# Nanobody design against a Flavobacteriaceae lipocalin-like domain-containing protein

Target sequence: MKKLLYVLVIISLWTASNCSKIPENNDPIIGIWSKEEQNEKNSKLRQEWIFNDAYLGRHHQYQDNQKIVQTDFKWSQEEGVYTLTYPGTEMLNDKVRMQTAIDIEMLEDLQGNLFALRDSLWLCCD

Starting nanobody, numbered sequentially along the chain: EVQLQASGGGFVQPGGSLRLSCAASGSTSNIQLLGWFRQAPGKEREFVSAIVLLFSGRSYYADSVKGRFTISRDNSKNTVYLQMNSLRAEDTATYYCAPVTGSVFANNYDYWGQGTQVTVSS

The predicted pose of the binder on its target:
Amino acid sequence: MKKLLYVLVIISLWTASNCSKIPENNDPIIGIWSKEEQNEKNSKLRQEWIFNDAYLGRHHQYQDNQKIVQTDFKWSQEEGVYTLTYPGTEMLNDKVRMQTAIDIEMLEDLQGNLFALRDSLWLCCD
Amino acid sequence: EVQLQASGGGFVQPGGSLRLSCAASGSTSNIQLLGWFRQAPGKEREFVSAIVLLFSGRSYYADSVKGRFTISRDNSKNTVYLQMNSLRAEDTATYYCAPVTGSVFANNYDYWGQGTQVTVSS
């Protein structure tokens, strides 16, 4: 009984230490993407999506530079289509594709409308 | 529905300057990125420059025009400008303004309008 328990614990430790070897996620969508709008009252609206390497992300909405919404999202990619889901909210899923035109990196919805632009300032500068 | 009107073209000698204007009318709420494109006879339409229409104002340029062309906007007039300096014969084309999308090469004629002719010749 005790020897079998030690073997099971050792096996569990072996498998636990190997669980940290998840394949590296270097998907090109990782980073910050933003969308800017001006509503009918001339308020400045900005949304951002922050994609991380764990297939998760953070979504922010700003009105006149004040954060008014903060939520988490999950993302996945299949055959060039990214699906964003917002668990615990009533937000609808988003489906987007990455597109690049002349060094401009964009996310477009499946109808080809601009969804967001890559924000190049987030990582190296304040 | 949005309407985009390009103007300001003309004849100019090499080394000269022109300023093009793109005036928007109608609803622009879905246009985040507005660009200039050009098409010479017998060539495909190519990207020239783009600007983010809202408060960030970030600008983009094709390599062939960097340092010579400047894109800007006047929020009070809902107008985007392309200042073209040090013009060369290779800049001769019809210039168009349109929303920038990944499908900018799709033949969606409603966004492109008639354009404005720029001719650089001695």

All structures and binding outcomes described here are computed predictions, not measurements.

## Trial 1: A50L

A50L weakens the modelled interaction relative to the starting design, which remains the template. In CDR2, Ala50 only grazes target Ile104, and with leucine the complex cannot be placed reliably. The branched side chain may be too bulky here.

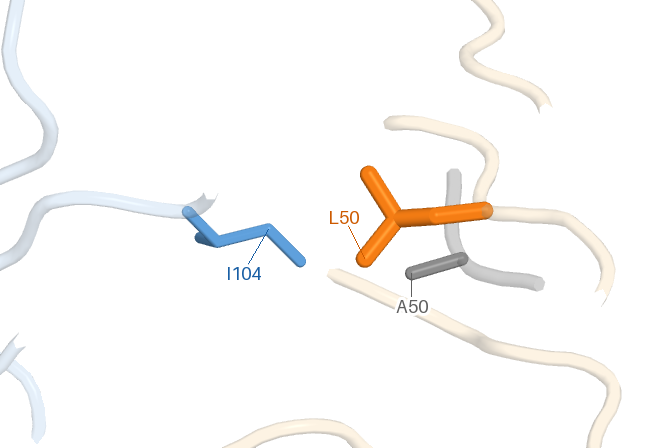
A50L near target Ile104, with the old side chain gray, the new one orange and target residues blue. Dashes in these pictures mark polar contacts in a single prediction; the text follows the consensus of the predictions, so the two can differ.

## Trial 2: I31Y, L53P, T101N

With I31Y, L53P and T101N, the modelled interaction gets much stronger, and this design becomes the template. In CDR3, Thr101 made only glancing contacts, whereas the Asn101 amide hydrogen-bonds to target Asn113. Tyr31 in CDR1 brushes target Glu36, while position 53 in CDR2 still makes no lasting contact. Hydrogen bonding to target Glu108 passes from binder Gly102 to Ser103. The new polar contacts may help, but no replacement can be credited alone.

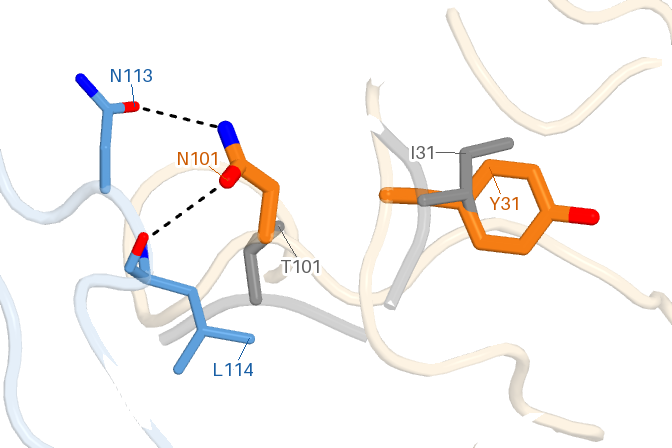
T101N and I31Y with target Asn113 and Leu114, the old binder overlaid on the new pose.

## Trial 3: V52T, L54G, F55Y, V104L

The design carrying V52T, L54G, F55Y and V104L is expected to be a stronger binder and becomes the template. The pose shifts. In CDR2, Thr52 settles against target Leu117, Gly54 gives up most of leucine's contacts, and Tyr55 lies against target Glu36 and Lys44. Binder Leu104 leaves target Gly112 to graze Ala101 and Ile102.

Binder Tyr31 now hydrogen-bonds to the target's Ser34 backbone and takes over contact with Lys35 and Leu114 from binder Gln32. This reseating may explain the combined gain.

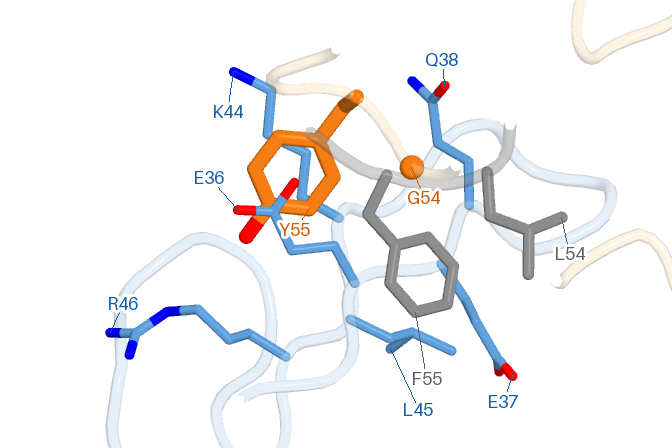
F55Y and L54G with target Glu36 to Gln38 and Lys44 to Arg46, the old binder overlaid on the new pose.

## Trial 4: Y31D, R58T, G102N

Y31D, R58T and G102N yield a weaker modelled interaction, so the template stays. Asp31 forms a salt bridge with target Lys35, but sits near the like-charged Glu37 and lacks tyrosine's broad packing. Thr58 drops arginine's faint contacts, and Asn102 loses glycine's backbone hydrogen bond to target Glu108. New hydrogen bonds elsewhere apparently do not compensate.

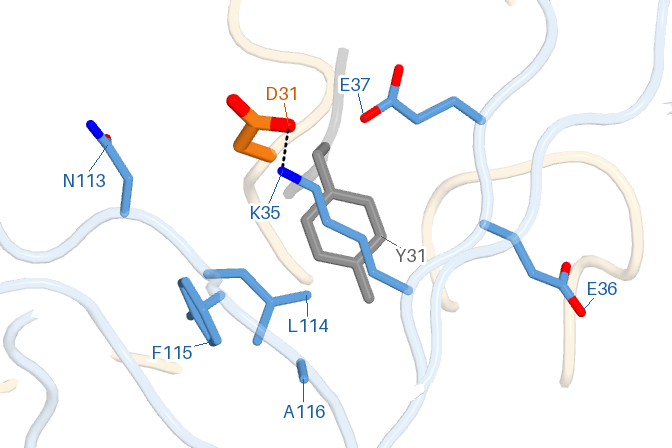
Y31D with target Lys35 to Glu37 and Asn113 to Ala116.

## Trial 5: Y55M

Y55M is expected to make a weaker binder and is set aside. Met55 keeps contact with target Lys44, adds Gln38 and makes a backbone hydrogen bond to Glu36, but loses tyrosine's packing against Glu36. A flat ring may cover the carbon stems of these long side chains better than a flexible chain does.

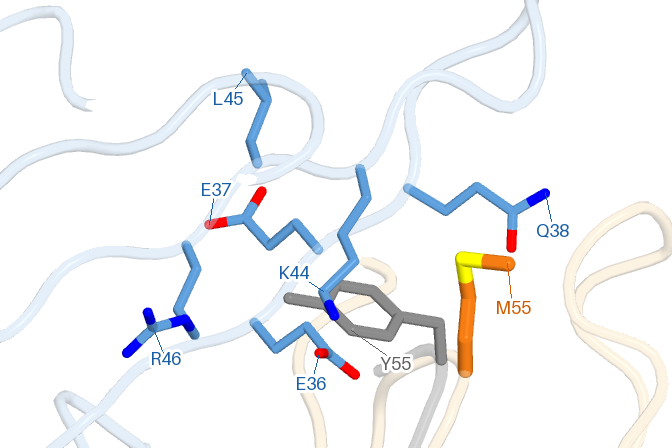
Y55M with target Glu36, Gln38, Lys44 and their neighbours.

## Trial 6: Y55W

Y55W leaves the modelled interaction about the same, and the template keeps tyrosine. Trp55 preserves packing against target Glu36 and Lys44 and also reaches Gln38. The site seems to accept a larger ring without rewarding it.

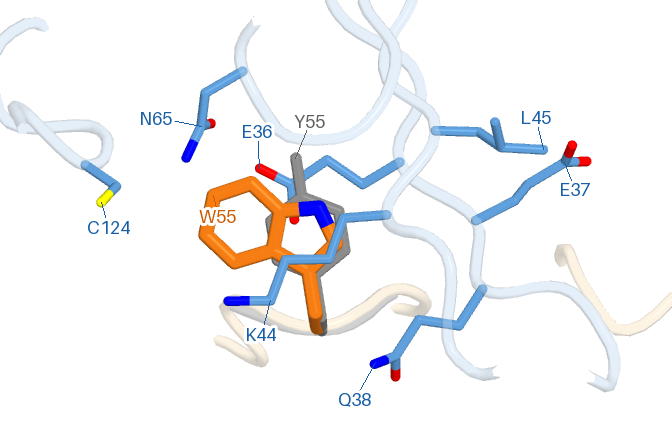
Y55W with target residues including Glu36, Gln38 and Lys44.

## Trial 7: Y55I

With Y55I, the modelled interaction gets weaker, and the template is unchanged. Like methionine, isoleucine contacts target Gln38 and Lys44 and bonds through its backbone to Glu36, without lying against that residue as tyrosine does. Hydrophobicity alone appears insufficient.

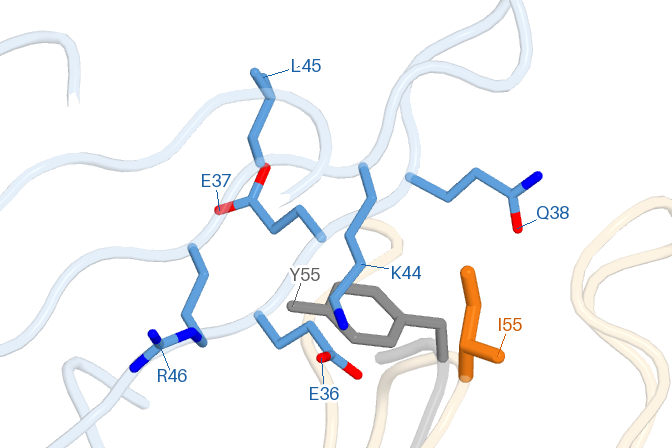
Y55I with target Glu36, Gln38, Lys44 and their neighbours.

## Trial 8: Y55H, S56R, R58M

Y55H, S56R and R58M give what is expected to be a much weaker binder, and none is kept. His55 retains target Lys44 but loses Glu36. Ser56 hydrogen-bonded to Glu36 through both backbone and hydroxyl, whereas Arg56 rests against target Trp122 instead. Met58, like arginine, stays marginal. Releasing Glu36 from both neighbouring positions is a plausible cause.

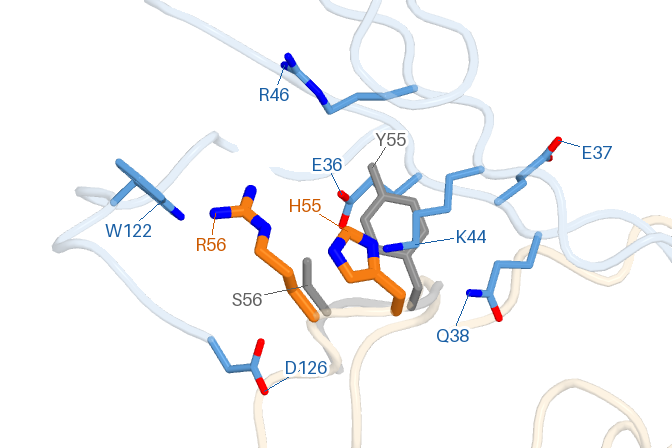
Y55H and S56R with target residues including Glu36, Lys44 and Trp122.

## Trial 9: Y31I, T52V, P53S, G102S

Under Y31I, T52V, P53S and G102S, the modelled interaction weakens, so the template stands. Ile31 loses all of tyrosine's contacts, Val52 loosens from target Leu117, and Ser53 gives up the contact proline has in the template with target Leu114. Ser102 adds a side-chain hydrogen bond to target Glu108 and contact with Gln99, but the lost packing probably outweighs these.

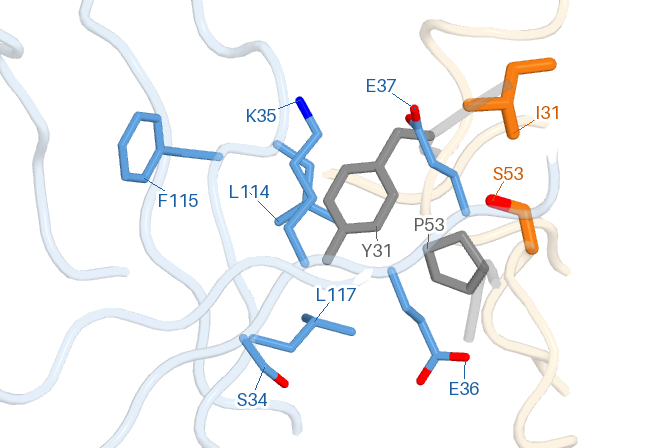
Y31I and P53S with target residues including Ser34, Lys35, Leu114 and Leu117.

## Trial 10: Y31R, Q32Y, A50Y, Y55W

Combining Y31R, Q32Y, A50Y and Y55W is expected to give a weaker binder, and the template is retained. Arg31 trades tyrosine's contacts for a salt bridge with target Glu37, and Tyr32 loses glutamine's light touch on target Leu114. Tyr50 meets target Ile102 and Ile104, but framework Tyr60 loses Ile104. Trp55 keeps tyrosine's contacts and was neutral alone, so suspicion falls on the other replacements.

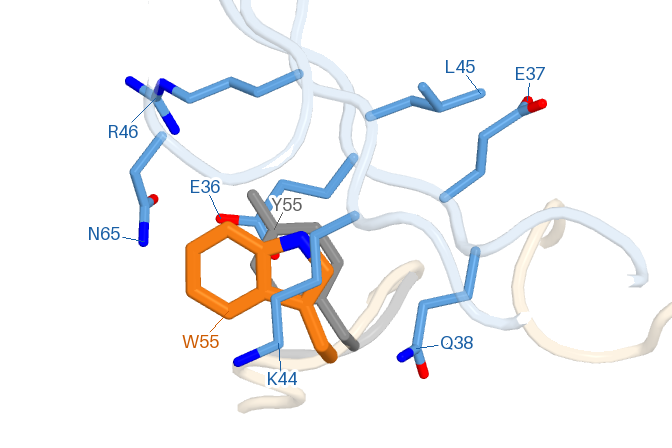
Y55W with target Glu36, Lys44 and surrounding residues.

## Trial 11: Y31K, Q32F, L33F, S56D

Y31K, Q32F, L33F and S56D make the modelled interaction much weaker and are discarded. The pose shifts, leaving Lys31 and Phe32 without lasting contacts. Phe33 adds target Leu117 to leucine's partners, Ile104 and Met106. Asp56 loses serine's hydrogen bonds to target Glu36, perhaps through repulsion between carboxylates, and binder Tyr55 also slips off Glu36.

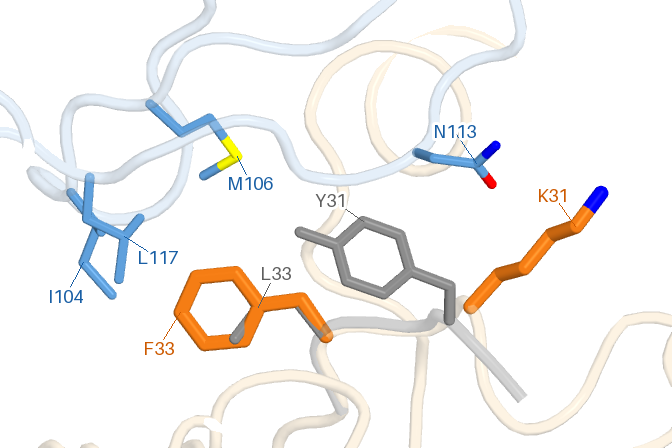
Y31K and L33F with target Ile104, Met106, Asn113 and Leu117, the old binder overlaid on the new pose.

## Trial 12: Y31D, T52R, G54D, Y55E

With Y31D, T52R, G54D and Y55E, the nanobody is expected to be a much weaker binder, so the template stays. No reliable pose emerges, making any explanation tentative. Both contacting tyrosines disappear, a long charged side chain replaces Thr52 beside target Leu117, and new acids occupy positions that faced target Glu36.

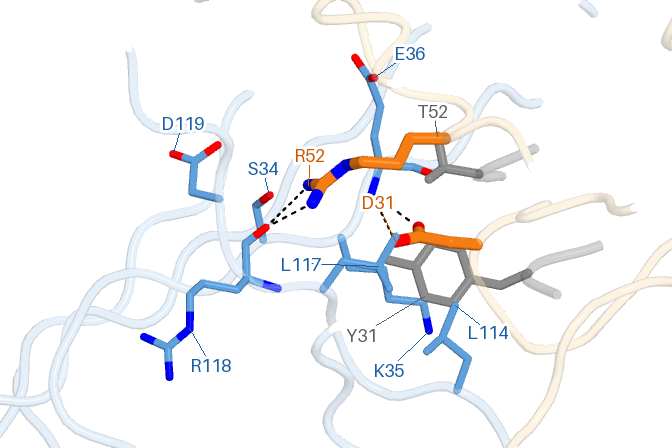
Y31D and T52R with target residues including Lys35, Glu36 and Leu117.

## Trial 13: Y31I, Y55F, N101S, G102K

Y31I, Y55F, N101S and G102K weaken the modelled interaction and are not carried forward. Ile31 contacts only target Glu37, and Lys102 loses glycine's backbone bond to target Glu108 without forming a salt bridge. Phe55 preserves the ring contacts, and Ser101 gains a hydrogen bond to the target's Gly112 backbone, so positions 31 and 102 are the likelier causes.

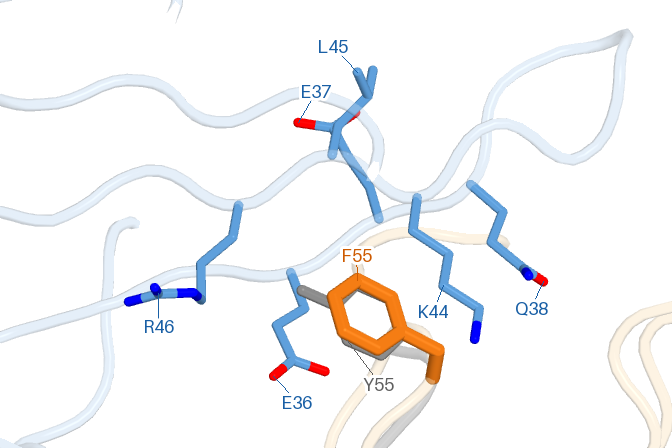
Y55F with target Glu36, Gln38, Lys44 and their neighbours.

## Trial 14: Y55F

For Y55F alone, the modelled interaction is essentially unchanged, and the template keeps tyrosine. Phe55 still lies against target Glu36 and Lys44, adding contact with Arg46 and a backbone hydrogen bond to Glu36. The ring seems to matter more than the hydroxyl.

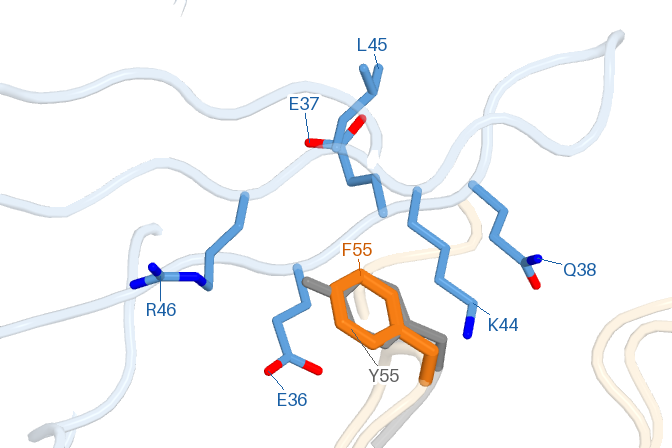
Y55F with target Glu36, Lys44, Arg46 and their neighbours.

## Trial 15: L33V, A50P, V100P

The variant with L33V, A50P and V100P is expected to be a weaker binder, leaving the template in place. Val33 keeps target Ile104 and exchanges Met106 for Leu117. Pro50 gains packing against target Ile102 and Ile104, while Pro100 retains valine's contact with Ile102. Binder Gly102 loses its bond to target Glu108, possibly because proline constrains the nearby CDR3 backbone.

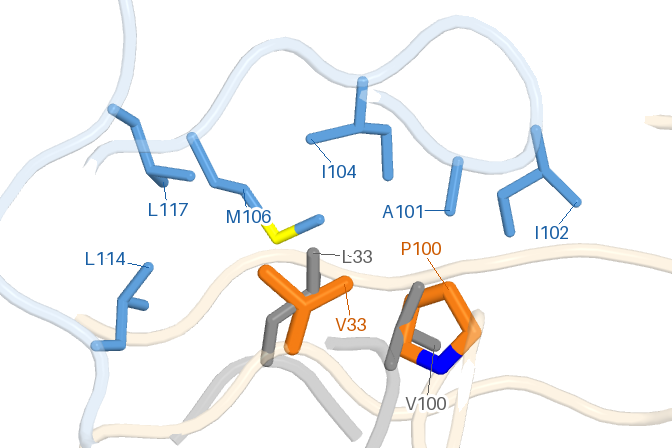
L33V and V100P with target residues including Ile102, Ile104, Met106 and Leu117.

## Trial 16: L104I

L104I makes little difference to the modelled interaction, and the template keeps leucine. Binder Leu104 only skims target Ala101 and Ile102, so isoleucine's loss of those contacts apparently costs little.

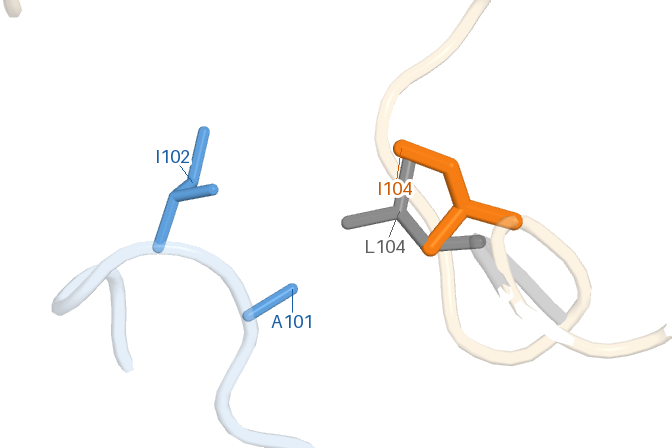
L104I with target Ala101 and Ile102.

## Trial 17: Y31F, S56K, G102D

After Y31F, S56K and G102D, the modelled interaction is much weaker, and the template stands. Phe31 keeps tyrosine's packing but has no hydroxyl to bond with the target's Ser34 backbone. Lys56 loses serine's hydrogen bonds to target Glu36 despite its complementary charge. Asp102 loses contact with target Glu108, which may repel it. Binder Asn101 gains hydrogen bonds, apparently without offsetting these losses.

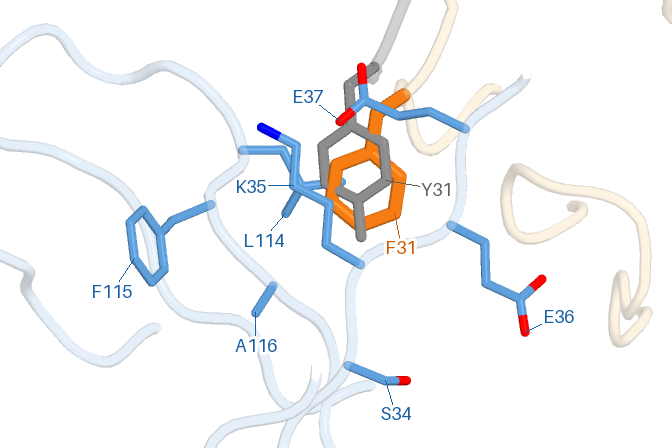
Y31F with target Ser34 to Glu37 and Leu114 to Ala116.

## Trial 18: L33V

L33V alone is expected to make a stronger binder and joins the template. The shorter CDR1 side chain keeps target Ile104 and gives up Met106. Those contacts do not explain the gain, though valine may simply fit with less crowding. The result also suggests that the decline in trial 15 involved one or both prolines.

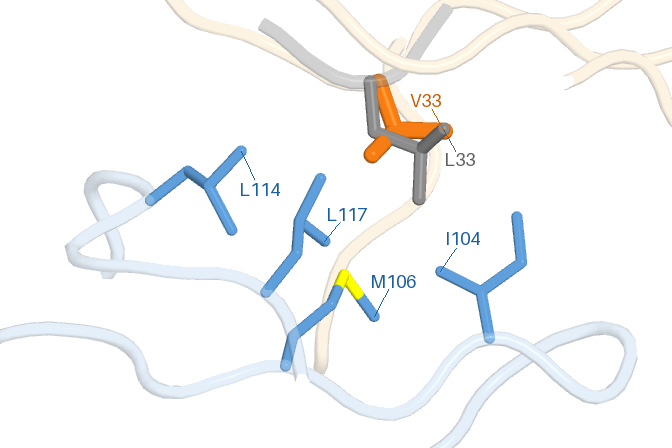
L33V with target Ile104, Met106, Leu114 and Leu117.

## What the predictions favor

The best design carries I31Y, L33V, V52T, L53P, L54G, F55Y, T101N and V104L. It has a confidently modelled interface and is expected to be a much stronger binder than the starting nanobody.

Final sequence: EVQLQASGGGFVQPGGSLRLSCAASGSTSNYQVLGWFRQAPGKEREFVSAITPGYSGRSYYADSVKGRFTISRDNSKNTVYLQMNSLRAEDTATYYCAPVNGSLFANNYDYWGQGTQVTVSS

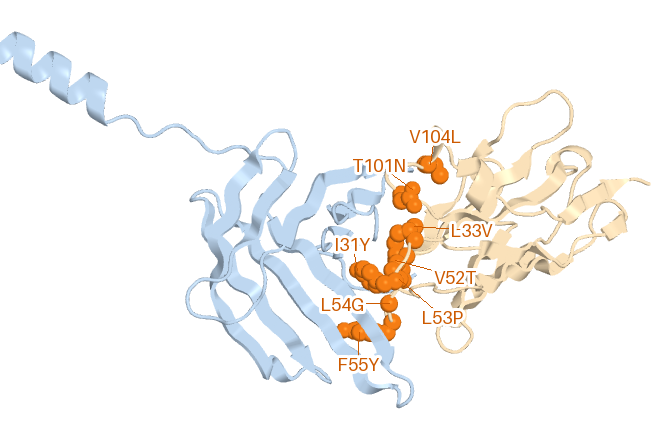
The final complex, with the target pale blue, the binder pale orange and side chains that differ from the start as orange spheres.

Single replacements give the clearest guidance. The predictions favor tyrosine, phenylalanine or tryptophan at binder position 55, against target Glu36 and Lys44, and valine over leucine at position 33, against target Ile104.

Combined replacements support the rest less directly. They favor Tyr31, which bonds to the target's Ser34 backbone and covers Lys35 and Leu114; Ser56, which hydrogen-bonds to target Glu36; and Gly102, whose backbone bonds to target Glu108. Compact Thr52 and Pro53 cover target Leu117 and Leu114, while the unvaried framework residues Phe47 and Tyr60 meet target Ile102 and Ile104.

The predictions disfavor methionine or isoleucine at binder position 55 and, in the starting design, leucine at position 50. Every variant with a charge at position 31, 56 or 102 is also expected to bind more weakly, although each carries other replacements. Even beside this target's charged residues, fitted rings and well-placed hydrogen bonds appear more useful than added charges.